# Design review: a minibinder for an M67 family metallopeptidase

The target is an M67 family metallopeptidase from the Terrabacteria group.

Target sequence: MIERARIVLPRALRDEIVVHARESAPRECCGLLFGDGEVVDRLVRGRNVHPTPETRYEIDPSQLRAALLETDDSDRSLVGIYHSHPATKPEPSYTDITNARWPAQVYVLTSLRSEPPDVFAYRITGGEARKIPIVER

Starting binder sequence: DILKETIRALRIYEPLLKEFFRKKGLSPESELFEKVWNVFTSLASKGYHLNKEEFFEMAKIMVKDASPELREATIEAVEYVLARV

Structure prediction before any mutation:
């Protein structure tokens, strides 16, 4: 079986990630991407509860718990997680990589350092980040 | 699958945490319960449920500057739950 090496992220949802990032700057934004397999069909904006949110994020644990338990009870799945870098490059930091605990999920990252903002997707496994294609629809 | 393991841990923890709160005469619908439950969720989501010693040490770190009430409830809840999993 070929492991999926892409994420299908509708343009409207990609644009919503960027909007969320702009509204949250200079704080990092974060959130959850739901769907089926590699295809995202729903975005939930997370609350960033990290004490230093300009350079770190933590999705509110109550939101994360509800999301995780919902996926257990349904045929929908958590496709990925997103966050933003309001001032730094569109690559996961060392901290982002060391805190990424779910290798089967995609990590989508938008950076506001450039205009237009970059939006990239990664799989993070074994302490390494590997960029994967985003397919827009 | 680590995500599935996280979900399984949360399913195991919730009834034990509710049991602990009831035994202490505390409501499992309280703000205090939610805060303690959030500590468990945060640690499980970061993989600490795979090592009880690390879970306990990280719980203490997370609540070291919290109110005495939250700190005491968290530490006791972690001890209770981890002894039973």

All structures and changes in binding described here come from computation, not from measurement.

## Step 1: Ile2 to Pro

Ile2, at the start of the binder's first helix, rests against target Trp102 and Pro103. Our calculations indicate that mutating it to Pro favors complex formation. Pro2 touches only Pro103, so added contact does not explain the gain. Proline often suits the first turn of a helix and may steady this end. The variant replaces the starting design as the baseline.

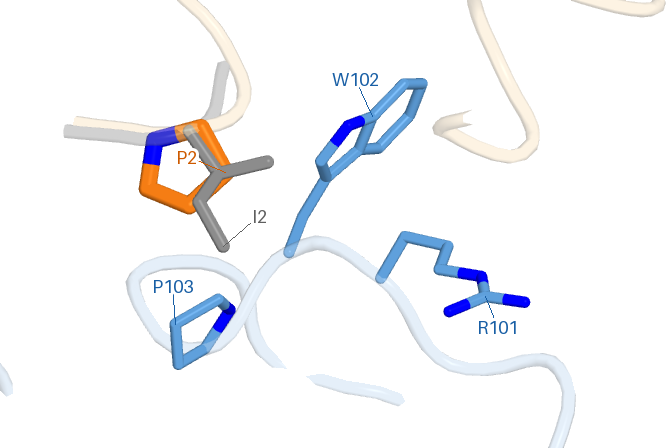
Ile2 to Pro beside target Arg101, Trp102 and Pro103, with the old side chain in gray, the new one in orange and target residues in blue. The close-ups each come from a single predicted structure, whose polar contacts are dashed; the description keeps to bonds found in a majority of the models.

## Step 2: Pro2 to Glu, Ser42 to Pro

Binder Pro2 touches target Pro103, while Ser42, in the second helix, hydrogen-bonds to target Glu58. The pair of mutations is likely very detrimental to predicted binding, and the baseline stays. Glu2 reaches Trp102 and Pro103, but Pro42 only grazes Glu58 and Pro61, and binder Lys46 loses its salt bridge to Glu58. Small gains elsewhere do not compensate. A proline inside a helix is a plausible culprit, though neither mutation is isolated.

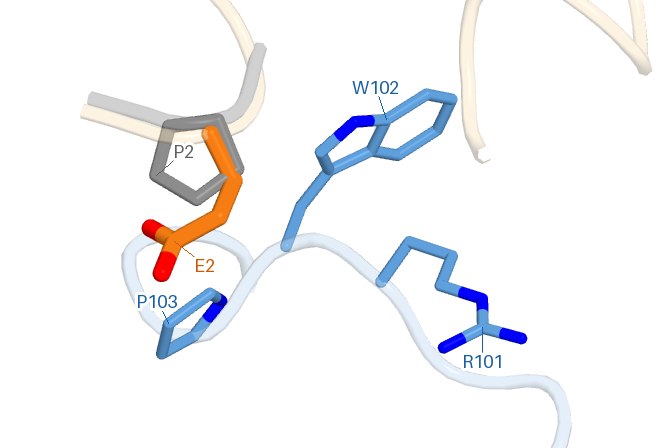
Pro2 to Glu, with target Arg101, Trp102 and Pro103.

## Step 3: Arg11 to His, Lys46 to Glu

Arg11, in the first helix, lies against target Leu69 and forms salt bridges with Asp72 and Asp73. Lys46, in the second, pairs with target Glu58, and its backbone hydrogen-bonds to Arg101. The model suggests these mutations may render the binder far less potent, so neither is kept. The complex cannot be modelled reliably. Removing positive charges that face target acids, and reversing one of them, probably weakens both anchors.

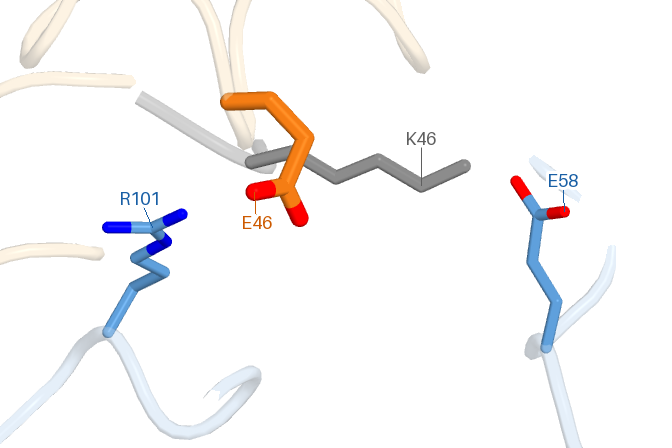
Lys46 to Glu, laid onto the baseline's pose, with target Glu58 and Arg101.

## Step 4: Pro15 to Lys, Trp37 to Phe

Pro15, in the first helix, makes no consistent contact with the target, while Trp37, in the second, leans on target Arg65. Checked in silico, the pair looks like an upgrade, and both mutations enter the baseline.

Lys15 also stays off the target. Phe37 still lies against Arg65 and adds a hydrogen bond to it from the binder backbone. Binder Arg11 hydrogen-bonds to the Leu69 backbone, and binder Ser45 meets Trp102. The smaller ring may seat better, or removing a proline may regularize the helix; the credit cannot be divided.

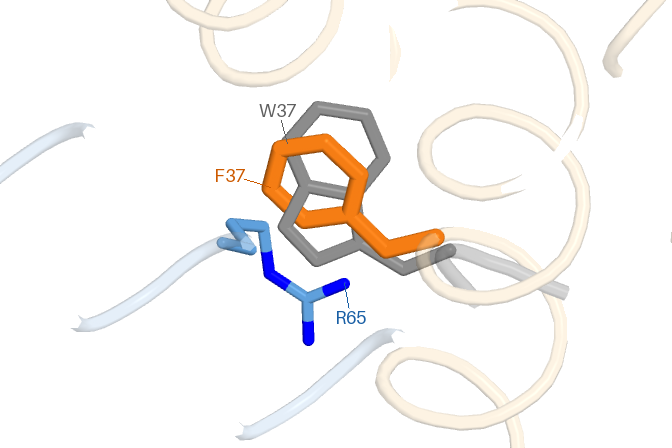
Trp37 to Phe, with target Arg65.

## Step 5: Ile7 to Gly, Phe37 to Ala

Ile7, in the first helix, contacts target Leu68 and Asp72, and binder Phe37 covers Arg65. The calculations indicate that these mutations together disfavor complex formation, and the baseline stands. Gly7 only brushes Leu68 and Leu69. Ala37 keeps the backbone bond to Arg65 but loses the packing, and binder Asn38 no longer rests on Ser62. Lost nonpolar surface is a likely cause, and glycine may also loosen the helix.

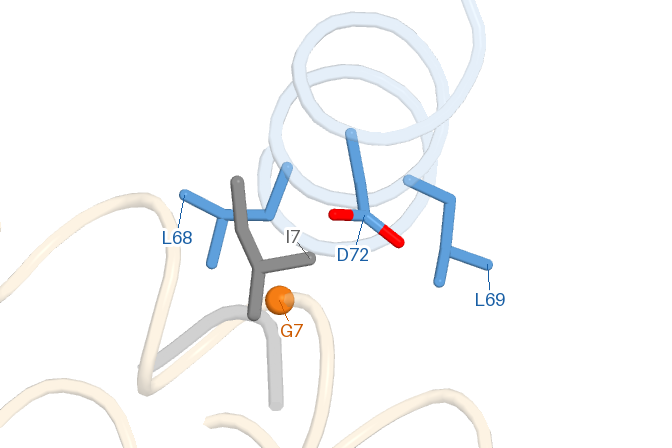
Ile7 to Gly, with target Leu68, Leu69 and Asp72.

## Step 6: Pro2 to Ile, Leu10 to Val

In the first helix, Pro2 touches target Pro103 and Leu10 touches target Arg65. This combination is predicted to be detrimental to binding and is dropped. Ile2 regains Trp102, Val10 touches both Arg65 and Leu69, and binder Ile7 reaches Thr71, while binder Ser45 leaves Trp102. The contacts alone offer little explanation. Giving up the proline favored in step 1 may contribute, as may valine's poorer fit to a helix.

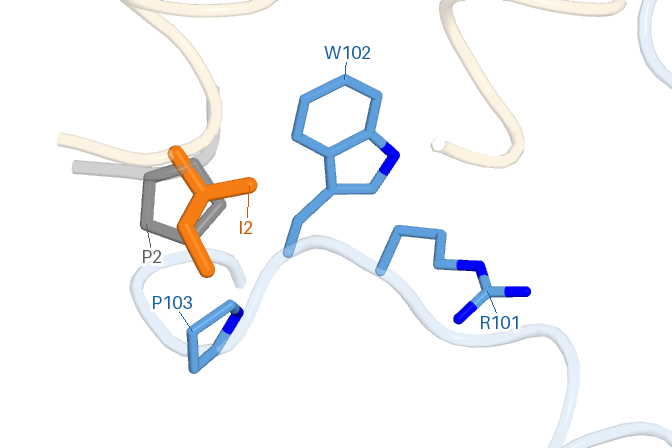
Pro2 to Ile, with target Arg101, Trp102 and Pro103.

## Step 7: Ser45 to Met

Ser45, late in the second helix, sits against target Trp102. Mutating it to Met may render the binder less potent in the model, so serine stays. Met45 keeps Trp102 and reaches Leu64, an apparently good nonpolar match. However, the binder loses the Phe37 backbone bond to Arg65 and the Lys46 salt bridge to Glu58. The longer side chain may nudge the helix away from those polar partners.

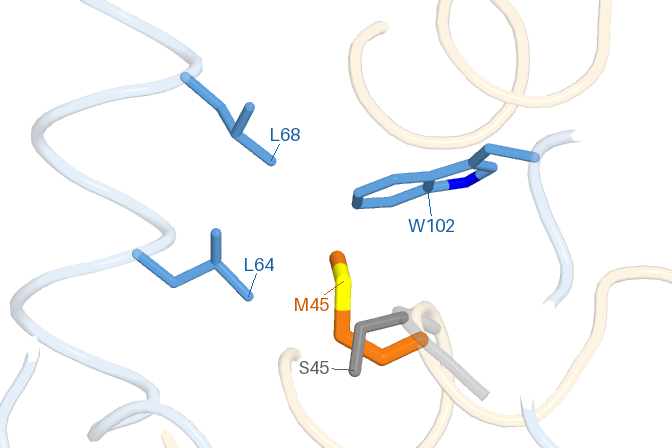
Ser45 to Met, with target Leu64, Leu68 and Trp102.

## Step 8: Ile7 to Thr

Binder Ile7 lies against target Leu68 and Asp72. In silico, the mutation to Thr looks like a wash, and the baseline is unchanged. Thr7 keeps Asp72 but gives up Leu68, while binder Asn38 and Ser45 lose their packing with Ser62 and Trp102. Threonine is branched like isoleucine and may preserve enough of its shape, with a polarity that is tolerable beside an aspartate.

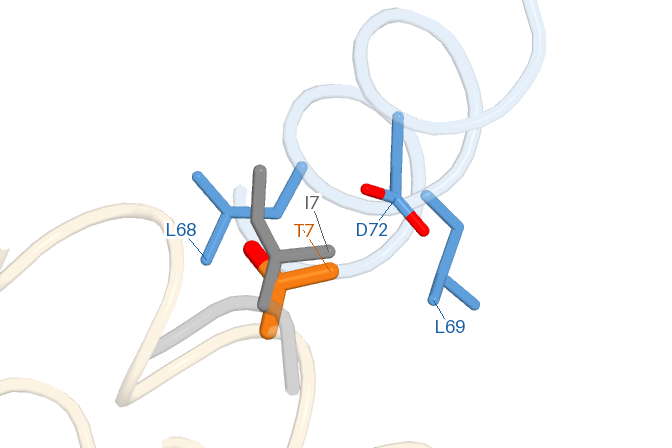
Ile7 to Thr, with target Leu68, Leu69 and Asp72.

## Step 9: Lys46 to His

Binder Lys46 offers its charge to target Glu58 and its backbone to Arg101. Our calculations indicate that His here disfavors complex formation, and lysine is retained. The backbone bond to Arg101 survives, but the salt bridge goes, as does the bond from binder Phe37 to Arg65. Histidine is shorter and mostly uncharged, which probably makes it a poor partner for Glu58.

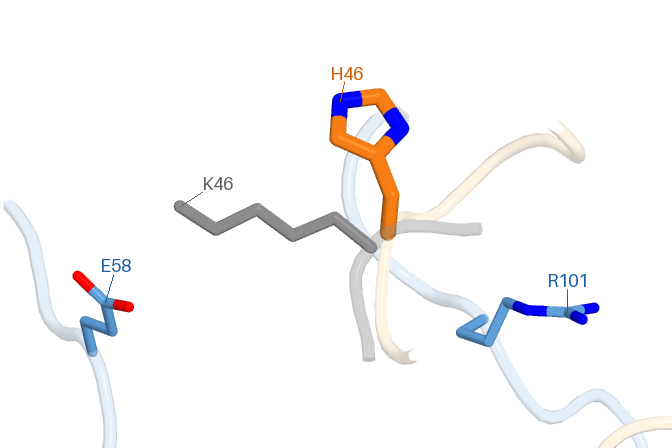
Lys46 to His, with target Glu58 and Arg101.

## Step 10: Ile7 to Tyr, Ser45 to Tyr

Binder Ile7 contacts target Leu68 and Asp72, and binder Ser45 contacts Trp102. The double mutation is likely to be highly detrimental to modelled binding and is not carried forward. Tyr7 keeps Leu68 and hydrogen-bonds to Thr71, and Tyr45 touches Leu64 and Trp102, but binder Leu3 loses Leu68. The rings may crowd a closely fitted interface, although their separate costs are unknown.

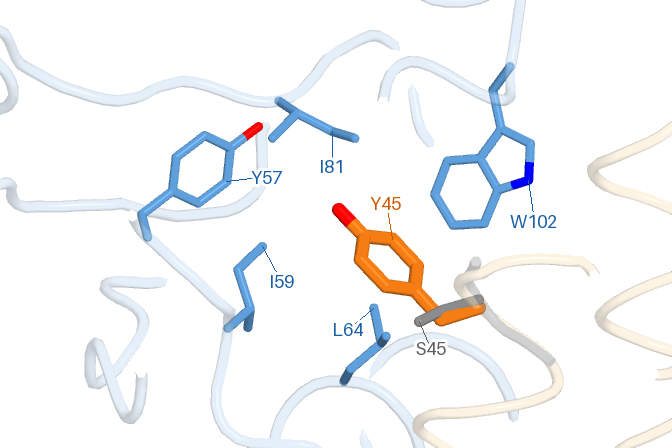
Ser45 to Tyr, with target Tyr57, Ile59, Leu64, Ile81 and Trp102.

## Step 11: Lys46 to Ile, Gly47 to Phe

Binder Lys46 engages target Glu58 and Arg101, and Gly47, in the following loop, just skims Arg101. These mutations are predicted to leave the binder much less potent, so the baseline holds. Ile46 keeps only the backbone bond, Phe47 finds no lasting partner, and binder Ser45 loses Trp102. The missing charge probably matters, and replacing a glycine just past the helix may also strain the turn.

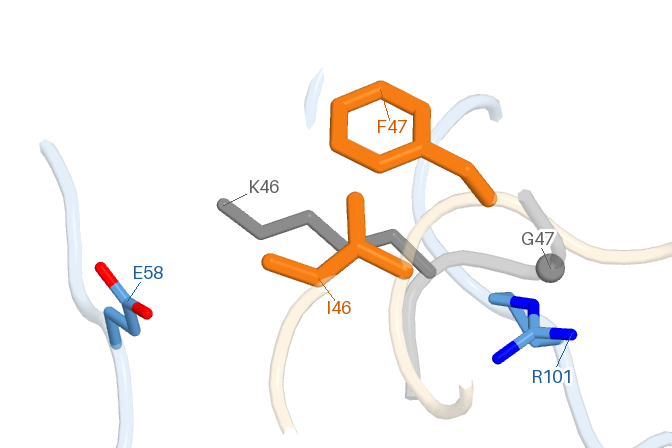
Lys46 to Ile and Gly47 to Phe, with target Glu58 and Arg101.

## Step 12: Glu14 to Lys

Glu14, in the first helix, makes only glancing contact with target Leu69. Checked computationally, Lys comes out about even and is not adopted. Lys14 has no persistent target contact, and binder Arg11 loses its hydrogen bond to the Leu69 backbone. The position seems peripheral enough to accept either charge.

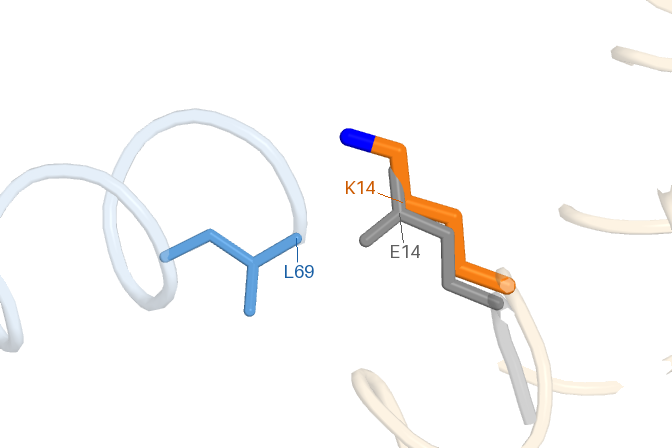
Glu14 to Lys, with target Leu69.

## Step 13: Glu34 to Trp, Thr41 to Tyr

In the second helix, Glu34 forms a salt bridge with target Arg65, while Thr41 touches Pro61 and Arg65 and hydrogen-bonds to the latter. The calculations indicate that the pair strongly disfavors complex formation, and both mutations are discarded. No dependable binding arrangement emerges, so new contacts cannot be assigned. Large aromatics probably disrupt the compact polar cradle around Arg65.

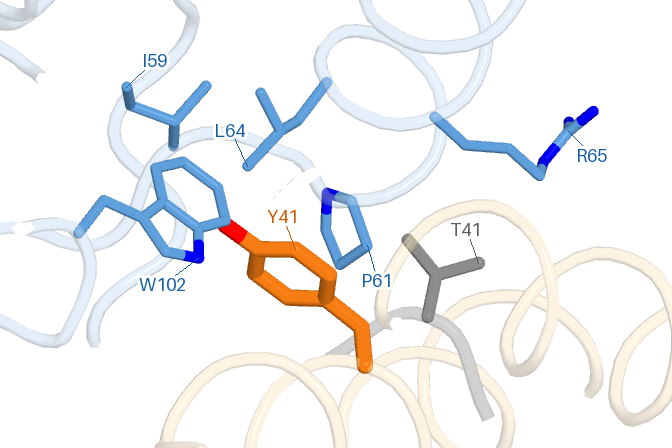
Thr41 to Tyr, with target Ile59, Pro61, Leu64, Arg65 and Trp102.

## Step 14: Asn38 to Ile, Ser42 to Tyr

Asn38, in the second helix, rests on target Pro61 and Ser62 and hydrogen-bonds to Arg65 and the Ser62 backbone. Binder Ser42 hydrogen-bonds to Glu58. Together the mutations are expected to be very detrimental to binding, and the baseline remains. Ile38 touches only Pro61, and Tyr42 lies against Glu58 and Pro61 without a hydrogen bond. Binder Phe37 loses its bond to Arg65, and binder Ser45 leaves Trp102. Packing appears to be a poor substitute for this polar network.

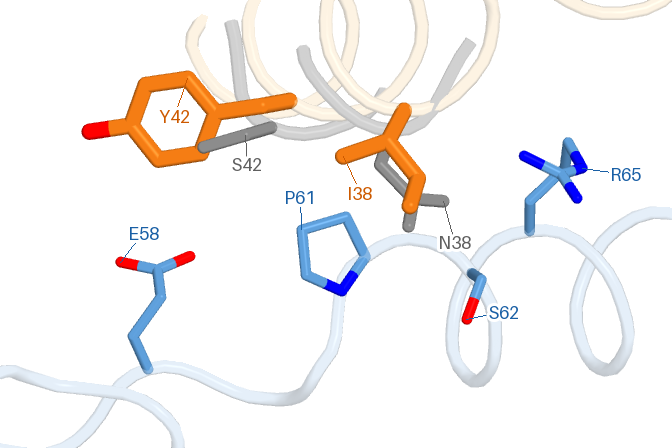
Asn38 to Ile and Ser42 to Tyr, with target Glu58, Pro61, Ser62 and Arg65.

## Step 15: Lys46 to Asp

Binder Lys46 forms the salt bridge to target Glu58 and the backbone bond to Arg101. By prediction, Asp may render the binder far less potent, and it is not kept. Only the backbone bond remains, while binder Ser42 loses its bond to Glu58 and Ser45 loses Trp102. The penalty exceeds that of histidine, which suggests that repulsion from Glu58 adds to the cost of the missing salt bridge.

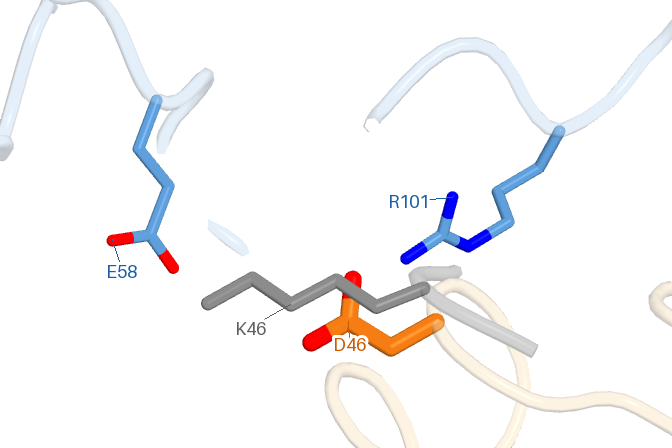
Lys46 to Asp, with target Glu58 and Arg101.

## Step 16: Glu34 to Asp, Ser45 to Met

Binder Glu34 pairs with target Arg65, and binder Ser45 touches Trp102. In silico, the combination looks like a downgrade, leaving the baseline in place. Asp34 keeps the charge but hardly reaches Arg65, and Met45 again contacts Leu64 and Trp102. Binder Leu3 loses Leu68, Phe37 its bond to Arg65, and Thr41 its packing there. Aspartate seems too short for the salt bridge, but Met45 is unfavorable alone, so any added cost is uncertain.

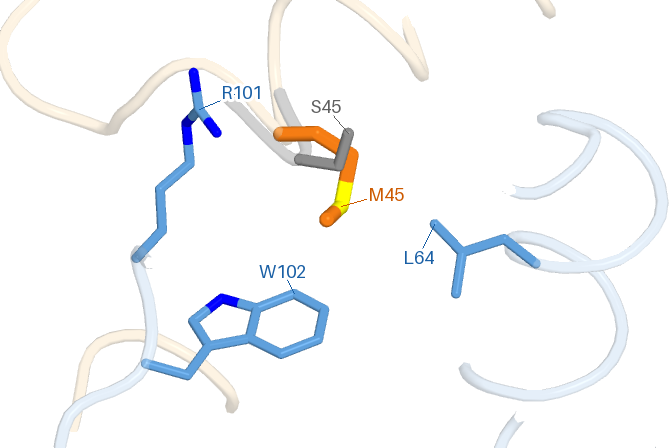
Ser45 to Met, with target Leu64, Arg101 and Trp102.

## Step 17: Ile7 to Tyr, Glu34 to Asn

Binder Ile7 sits against target Leu68 and Asp72, and binder Glu34 holds Arg65 by charge. Our calculations indicate that these mutations strongly disfavor complex formation, and neither is adopted. Tyr7 keeps both neighbors, but binder Leu3 loses Leu68, as in step 10. Neutral Asn34 scarcely meets Arg65. Crowding at position 7 and the lost salt bridge may both contribute.

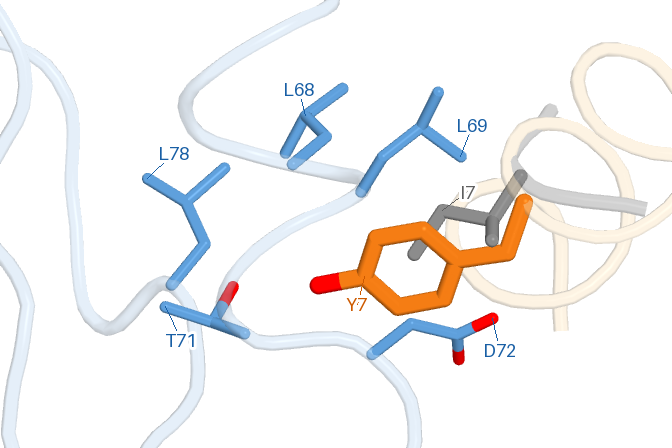
Ile7 to Tyr, with target Leu68, Leu69, Thr71, Asp72 and Leu78.

## The resulting design

The best design is the baseline from step 4, carrying Ile2 to Pro, Pro15 to Lys and Trp37 to Phe. It is predicted to bind far better than the starting design, and its interface is modelled with confidence.

Final binder sequence: DPLKETIRALRIYEKLLKEFFRKKGLSPESELFEKVFNVFTSLASKGYHLNKEEFFEMAKIMVKDASPELREATIEAVEYVLARV

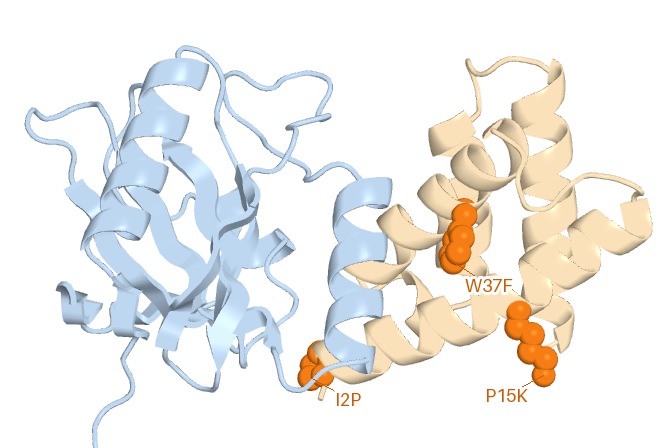
The whole final complex, with the target in pale blue, the binder in pale orange and side chains that differ from the start as orange spheres.

## What this target wants from a binder

The predictions favor a close, largely polar fit around target Arg65. Binder Glu34 supplies an acid long enough to reach it, Asn38 and Thr41 supply compact hydrogen-bonding side chains, and Phe37 and Leu10 provide nonpolar cover. These positions are only mutated in pairs, so their individual weights are uncertain.

They also favor positive charges facing the target's acids. The clearest case is binder Lys46 opposite Glu58, supported by the small hydroxyl side chain of Ser42. Binder Arg11 opposite Asp72 and Asp73 appears to play a similar role, though it is never tested alone.

On the first helix, the models favor proline at position 2, beside target Pro103. They place binder Leu3 against Leu68, Leu78, Trp102 and Gln105, with binder Thr6 hydrogen-bonding to Trp102. Position 7 accepts a modest branched side chain, Ile or Thr, and position 14 tolerates either charge. On the second helix, position 45 does best staying small beside Trp102.

The predictions argue against losing or reversing the charge at binder position 46 and against added bulk at 45. With less certainty, they disfavor large aromatics at 7, 34, 41 and 42, and proline or glycine inside the contact helices. Extra nonpolar contact does not pay in these models when it costs an existing salt bridge or hydrogen bond.